Client: Which surface of the target does this antibody Fv cover?

Consultant: A patch of loops, helix and strands on an OmpA family protein from Rhodospirillales. All structures and binding effects here are model predictions, not laboratory measurements.

Client: The target sequence is: MRLSRRPFLALAGAGLLAACEQQTQPATGMLPPEASVVLRATFAFNSYRLPPGSDAELDALAQAMSSGPQLQLAQFDINGHTDVVGRLGYNMGLSMLRAGAVVDALVSRGVIATRLRPQGFGPLQLLDPANPRSGVNRRVEVVARYA

The starting design is: VH: QVQLVQSGAEVKKPGSSVKVSCKASGYTFTSYFMHWVRQAPGQGLEWIGYIYPADGHTEYNQKFKDKATITADESTNTAYMELSSLRSEDTAVYYCARTKKALDYWGQGTLVTVSS VL: DIQMTQSPSTLSASVGDRVTITCSASSSVPYVHWYQQKPGKAPKLLIYTVDNLESGVPARFSGSGSGTEFTLTISSLQPDDFATYYCHQFSDDSITFGQGTKVEVK

Consultant: Numbering is sequential along each chain. Residues marked heavy or light are the binder's, and the rest are the target's.

Client: What happens with phenylalanine in place of heavy Tyr50, asparagine in place of heavy His57, isoleucine in place of heavy Thr99 and glycine in place of light Ser91?

Consultant: The design ranks far worse than the start, with no reliable binding mode. Phenylalanine lacks the hydroxyl that likely links heavy Tyr50 to Leu88's backbone, though any of the four could be responsible.

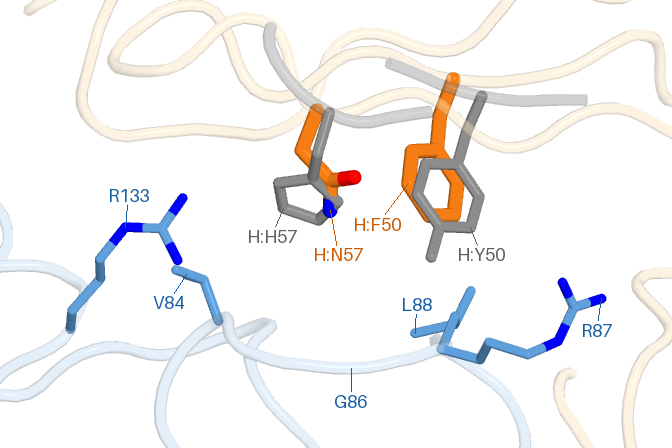
Heavy Tyr50 to phenylalanine and heavy His57 to asparagine near Val84 and Leu88, with old side chains gray, new ones orange and target residues blue. Here and below, any dashes link polar atoms that lie close in one sampled model; a bond that most other predictions lack is treated as absent in the text.

Client: And tyrosine in place of heavy Phe33, with isoleucine in place of light Phe90?

Consultant: That ranks better and becomes the best design so far. The CDR-H1 ring keeps Pro123 and Leu124 and adds Leu88. The CDR-L3 isoleucine also rests against Leu88, though it loses Met92. Together they may enclose that hydrophobic leucine more snugly.

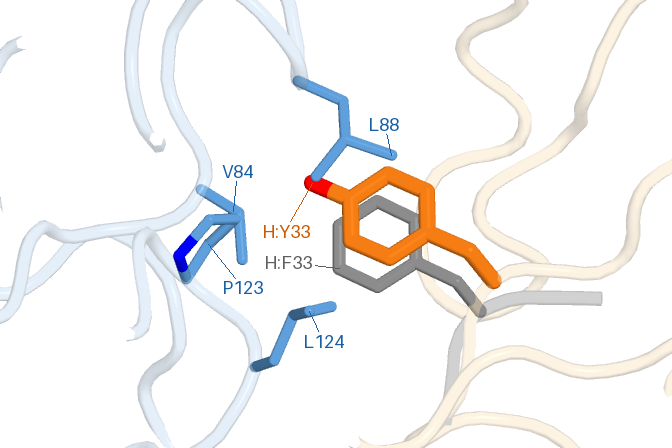
Heavy Phe33 to tyrosine beside Leu88, Pro123 and Leu124.

Client: From there, what about serine in place of heavy Tyr33, phenylalanine in place of light Ile90, aspartate in place of light Ser91 and arginine in place of light Asp92?

Consultant: These are expected to reduce affinity sharply, and no convincing complex emerges. Serine removes a packing ring, while arginine puts a positive charge where light Asp92 pairs with Arg87.

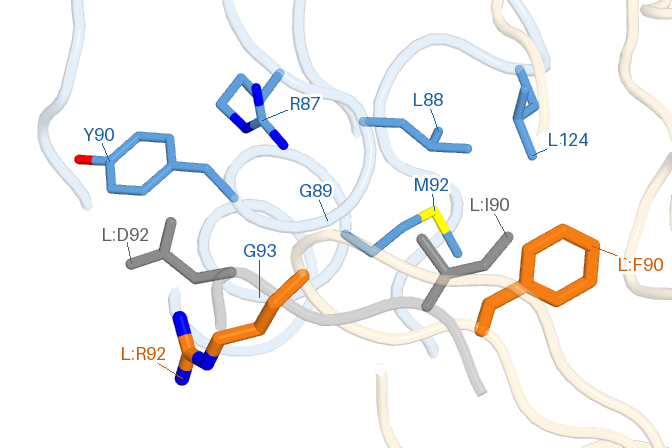
Light Asp92 to arginine and light Ile90 to phenylalanine near Arg87 and Leu88.

Client: Glutamine in place of heavy Tyr50, leucine in place of heavy Lys100, aspartate in place of light Tyr31 and tyrosine in place of light Asp92?

Consultant: This ranks much worse, and its placement is uncertain. It gives up the rings against Leu88 and Met92, along with an acid facing Arg87.

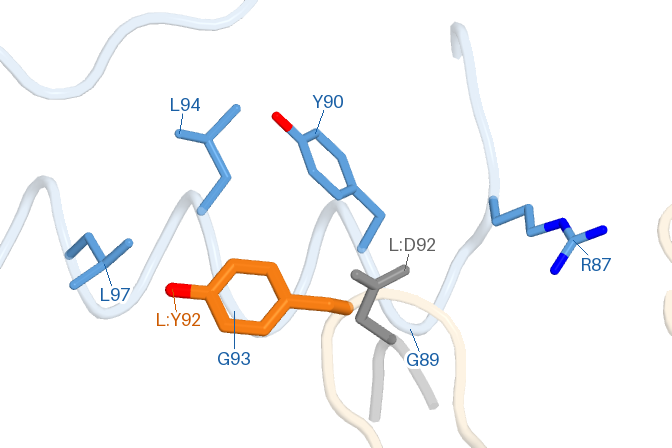
Light Asp92 to tyrosine near Arg87 and Tyr90.

Client: Suppose we have aspartate in place of heavy Tyr52, isoleucine in place of heavy Asp55, leucine in place of light Asn52 and glycine in place of light Ser91.

Consultant: Expected affinity falls steeply, with no dependable pose. CDR-H2 loses its ring against Val84 and Pro132 and the acid paired with Arg133, and either loss might matter.

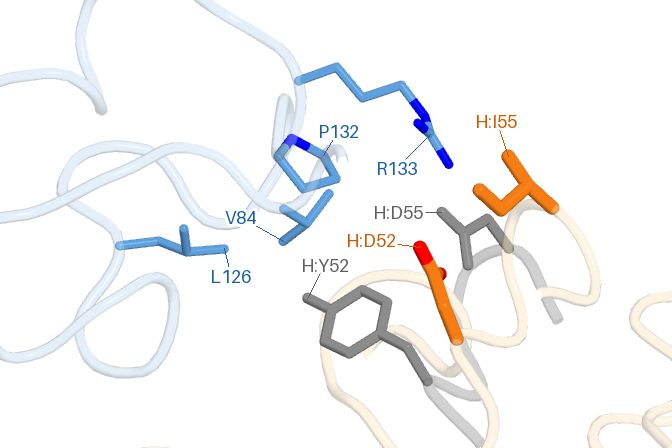
Heavy Tyr52 to aspartate and heavy Asp55 to isoleucine near Val84, Pro132 and Arg133.

Client: How about tyrosine in place of heavy His57 and arginine in place of heavy Lys101?

Consultant: They are expected to enhance affinity, so both carry forward. Tyrosine lies against Gly86, which histidine only grazes. In CDR-H3, arginine keeps the Phe121 contact and hydrogen bonds to Gln125, plausibly helped by its longer reach.

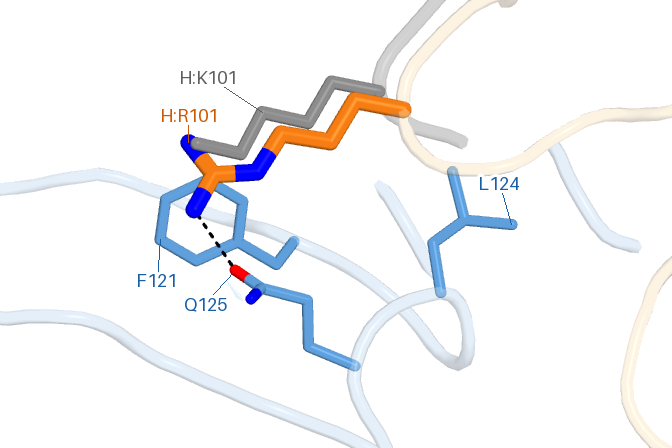
Heavy Lys101 to arginine beside Phe121 and Gln125.

Client: Asparagine in place of light Tyr31 and proline in place of light Ile90?

Consultant: That ranks far worse than the best design so far. Asparagine keeps the bond to Gly120's backbone but loses packing on Met92 and Met96. Proline hardly reaches Leu88, and light Asp92 cedes Arg87 to light Asp93, suggesting a distorted CDR-L3.

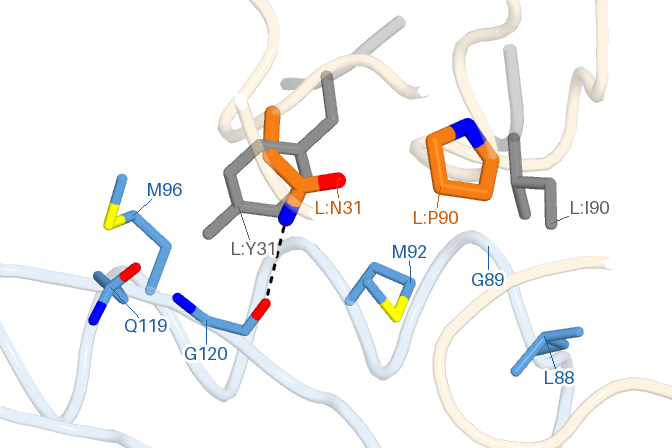
Light Tyr31 to asparagine and light Ile90 to proline near Leu88, Met92 and Gly120.

Client: What does this round give, with glycine in place of both heavy Tyr33 and light Asp92?

Consultant: It ranks much worse and yields no trustworthy complex. Glycine can replace neither the ring against Leu88, Pro123 and Leu124 nor the charge facing Arg87.

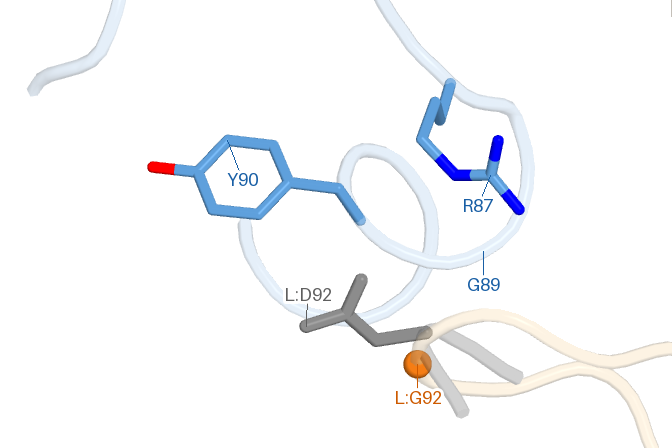
Light Asp92 to glycine near Arg87, Gly89 and Tyr90.

Client: Aspartate in place of heavy Tyr52 and glutamine in place of light Asp92?

Consultant: A large drop in affinity is expected, with the pose unresolved. Neutral glutamine cannot form the Arg87 salt bridge, and aspartate is a poor partner for hydrophobic Val84.

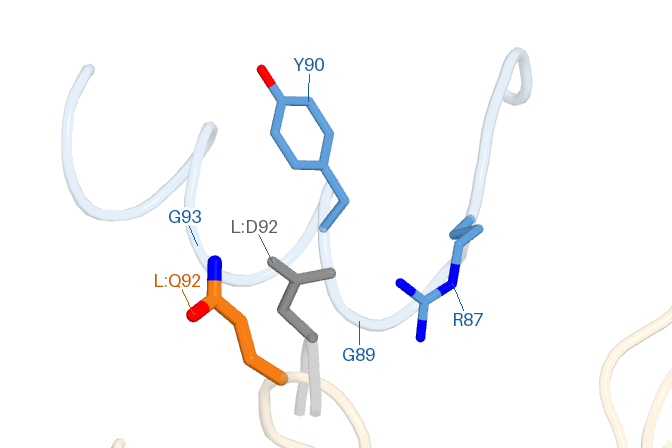
Light Asp92 to glutamine near Arg87 and Tyr90.

Client: What about glycine in place of heavy Ala54, and asparagine in place of heavy Lys100, light Pro30 and light Tyr31?

Consultant: This ranks better, and all four mutations are kept. Heavy Asn100 hydrogen bonds to Gln125, where lysine only brushes Leu124. In CDR-L1, light Asn30 takes over Met96 and light Asn31 keeps Met92, though the Gly120 bond goes. Light Thr49 and light Asn52 gain Gln119, while heavy position 54 still makes no lasting contact. Since light Asn31 is tolerated here, proline looks the likelier culprit when those two are paired.

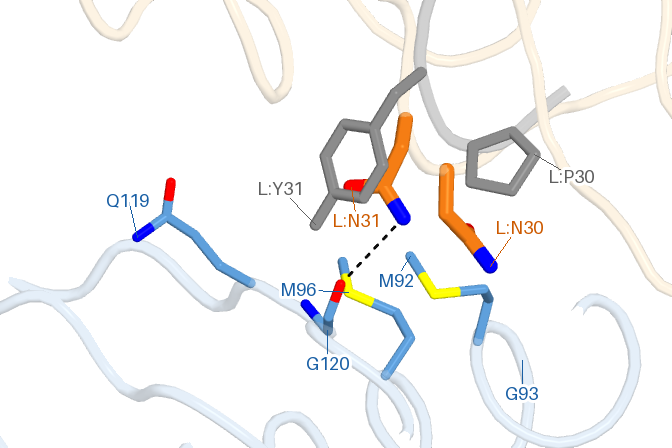
Light Tyr31 and light Pro30 to asparagine beside Met92 and Met96.

Client: Then glycine in place of heavy Tyr52, aspartate in place of heavy Glu59, methionine in place of heavy Arg101 and leucine in place of light Asp92?

Consultant: The result ranks far worse. The binder shifts, glycine abandons Val84, and methionine packs on Gln125 without bonding to it. Heavy Asp59 still pairs with Arg87, but leucine cannot.

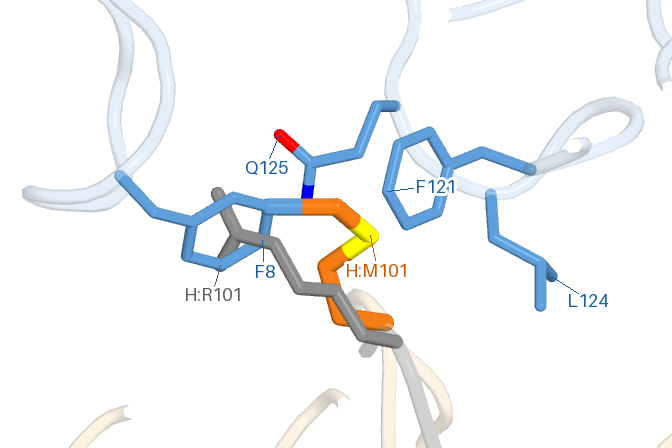
Heavy Arg101 to methionine beside Phe121 and Gln125.

Client: Lysine in place of heavy Asn100 and glycine in place of light Ile90?

Consultant: Expect greatly reduced affinity. Lysine bonds to Gln125 only through its own backbone, and glycine gives up the packing on Leu88 and Met92. Contacts with Phe121 and Gln119 also slip.

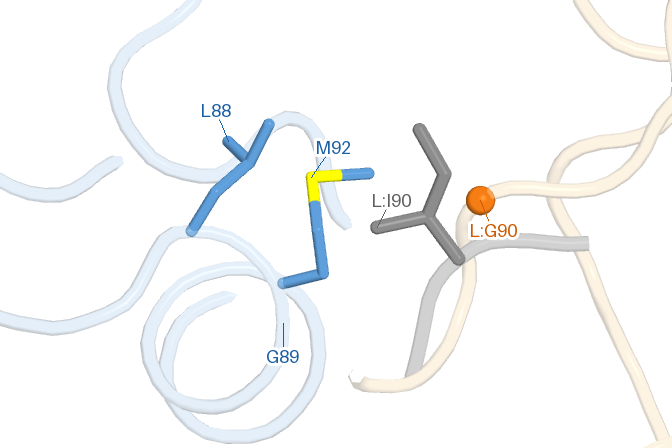
Light Ile90 to glycine near Leu88 and Met92.

Client: And aspartate in place of heavy Tyr57 and light Ser91, with leucine in place of heavy Arg101 and light Asn30?

Consultant: That combination ranks much worse. Heavy Asp57 loses the ring's packing on Gly86 and Arg87. Both leucines keep their neighbours, but heavy Leu101 cannot hydrogen bond to Gln125.

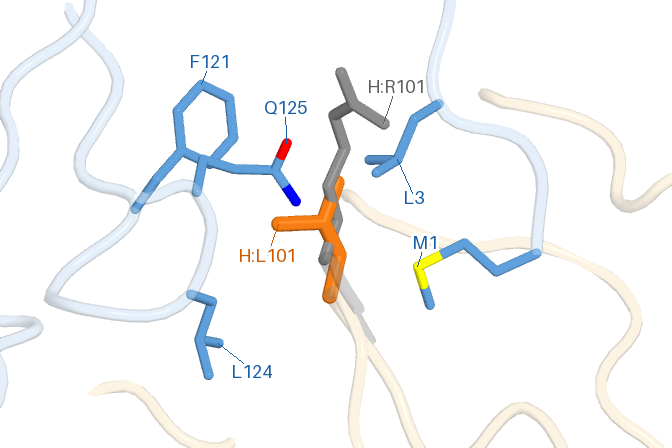
Heavy Arg101 to leucine beside Phe121 and Gln125.

Client: Lysine in place of light Asn52 and glycine in place of light Ile90?

Consultant: They should reduce predicted affinity substantially. In CDR-L2, lysine trades hydrogen bonds with Arg117 and Gln119 for a salt bridge to Asp77, but sits near Arg117's like charge. Glycine again leaves Leu88, which may be costly in itself.

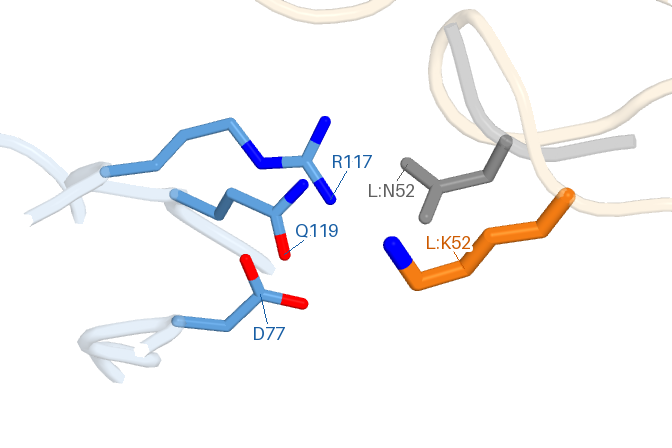
Light Asn52 to lysine near Asp77, Arg117 and Gln119.

Client: Tryptophan in place of heavy Tyr33 and tyrosine in place of heavy Glu59?

Consultant: The pair ranks far worse. Tryptophan keeps the old contacts and adds Val84, but Arg87 loses its salt bridge to heavy position 59 and its bond to light Asp92's backbone. Those losses may outweigh the extra packing.

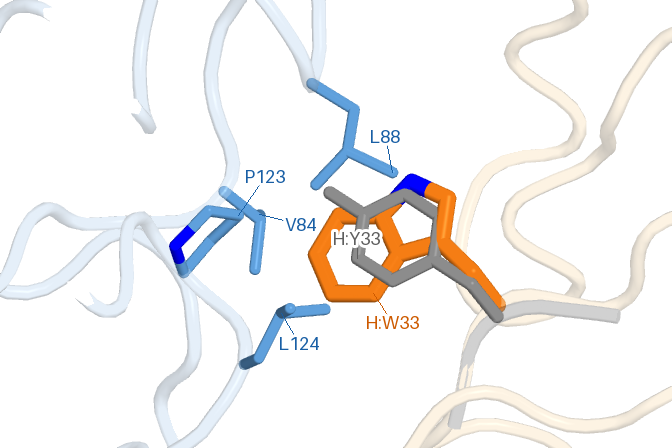
Heavy Tyr33 to tryptophan among Val84, Leu88, Pro123 and Leu124.

Client: What follows from arginine in place of heavy Ser31, leucine in place of heavy Tyr57, aspartate in place of heavy Arg101 and isoleucine in place of light Tyr48?

Consultant: Affinity is expected to drop heavily, and no credible arrangement appears. Heavy Arg101 and the framework's light Tyr48 both lie against Phe121, so changing both may leave that ring poorly covered.

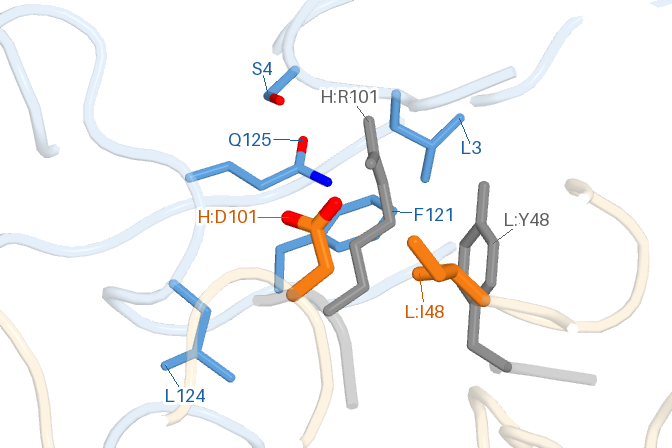
Heavy Arg101 to aspartate and light Tyr48 to isoleucine near Phe121 and Gln125.

Client: Phenylalanine in place of heavy Tyr52 and heavy Asn100, tyrosine in place of heavy Glu59 and alanine in place of light Ser91?

Consultant: It ranks far worse. Heavy Phe52 adds Pro132, but heavy Phe100 only packs on Gln125, and Arg87 loses its salt bridges to both heavy position 59 and light Asp92. Again, added packing seems not to repay lost polar bonds.

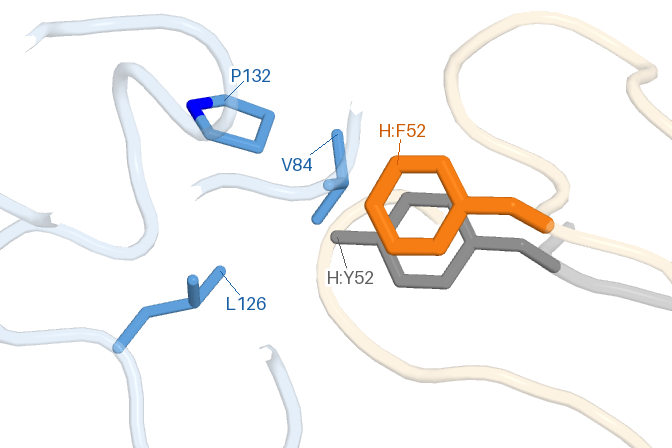
Heavy Tyr52 to phenylalanine beside Val84 and Pro132.

Client: Which design is best overall?

Consultant: The one with heavy Tyr33, Gly54, Tyr57, Asn100 and Arg101, and light Asn30, Asn31 and Ile90. It ranks far better than the start, with a confidently predicted interface: VH: QVQLVQSGAEVKKPGSSVKVSCKASGYTFTSYYMHWVRQAPGQGLEWIGYIYPGDGYTEYNQKFKDKATITADESTNTAYMELSSLRSEDTAVYYCARTNRALDYWGQGTLVTVSS VL: DIQMTQSPSTLSASVGDRVTITCSASSSVNNVHWYQQKPGKAPKLLIYTVDNLESGVPARFSGSGSGTEFTLTISSLQPDDFATYYCHQISDDSITFGQGTKVEVK

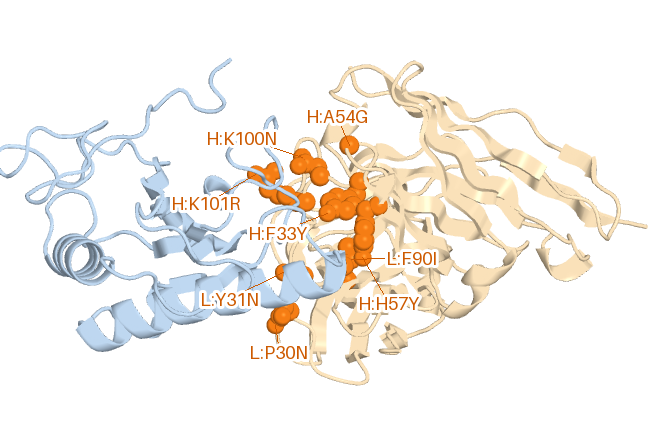
The final complex, with the target pale blue, the binder pale orange and side chains that differ from the start as orange spheres.

Client: So what does this target want?

Consultant: Mutations always come in groups here, so individual roles are inferred. The predictions favor acids at heavy 59 and light 92 for Arg87, and at light 51 for Arg117. Around Leu88 they favor tyrosines at heavy 33 and 50 and isoleucine at light 90, with more rings at heavy 52 for Val84, heavy 57 for Gly86 and light 48 for Phe121. Gln125 and Gln119 suit hydrogen bonding partners, namely heavy Asn100, heavy Arg101 and light Asn52, while asparagines at light 30 and 31 can cover the methionines.

The predictions argue against removing either acid from Arg87, putting glycine or proline at light 90, placing a positive charge beside Arg117, or trading the Gln125 bonds for hydrophobic bulk.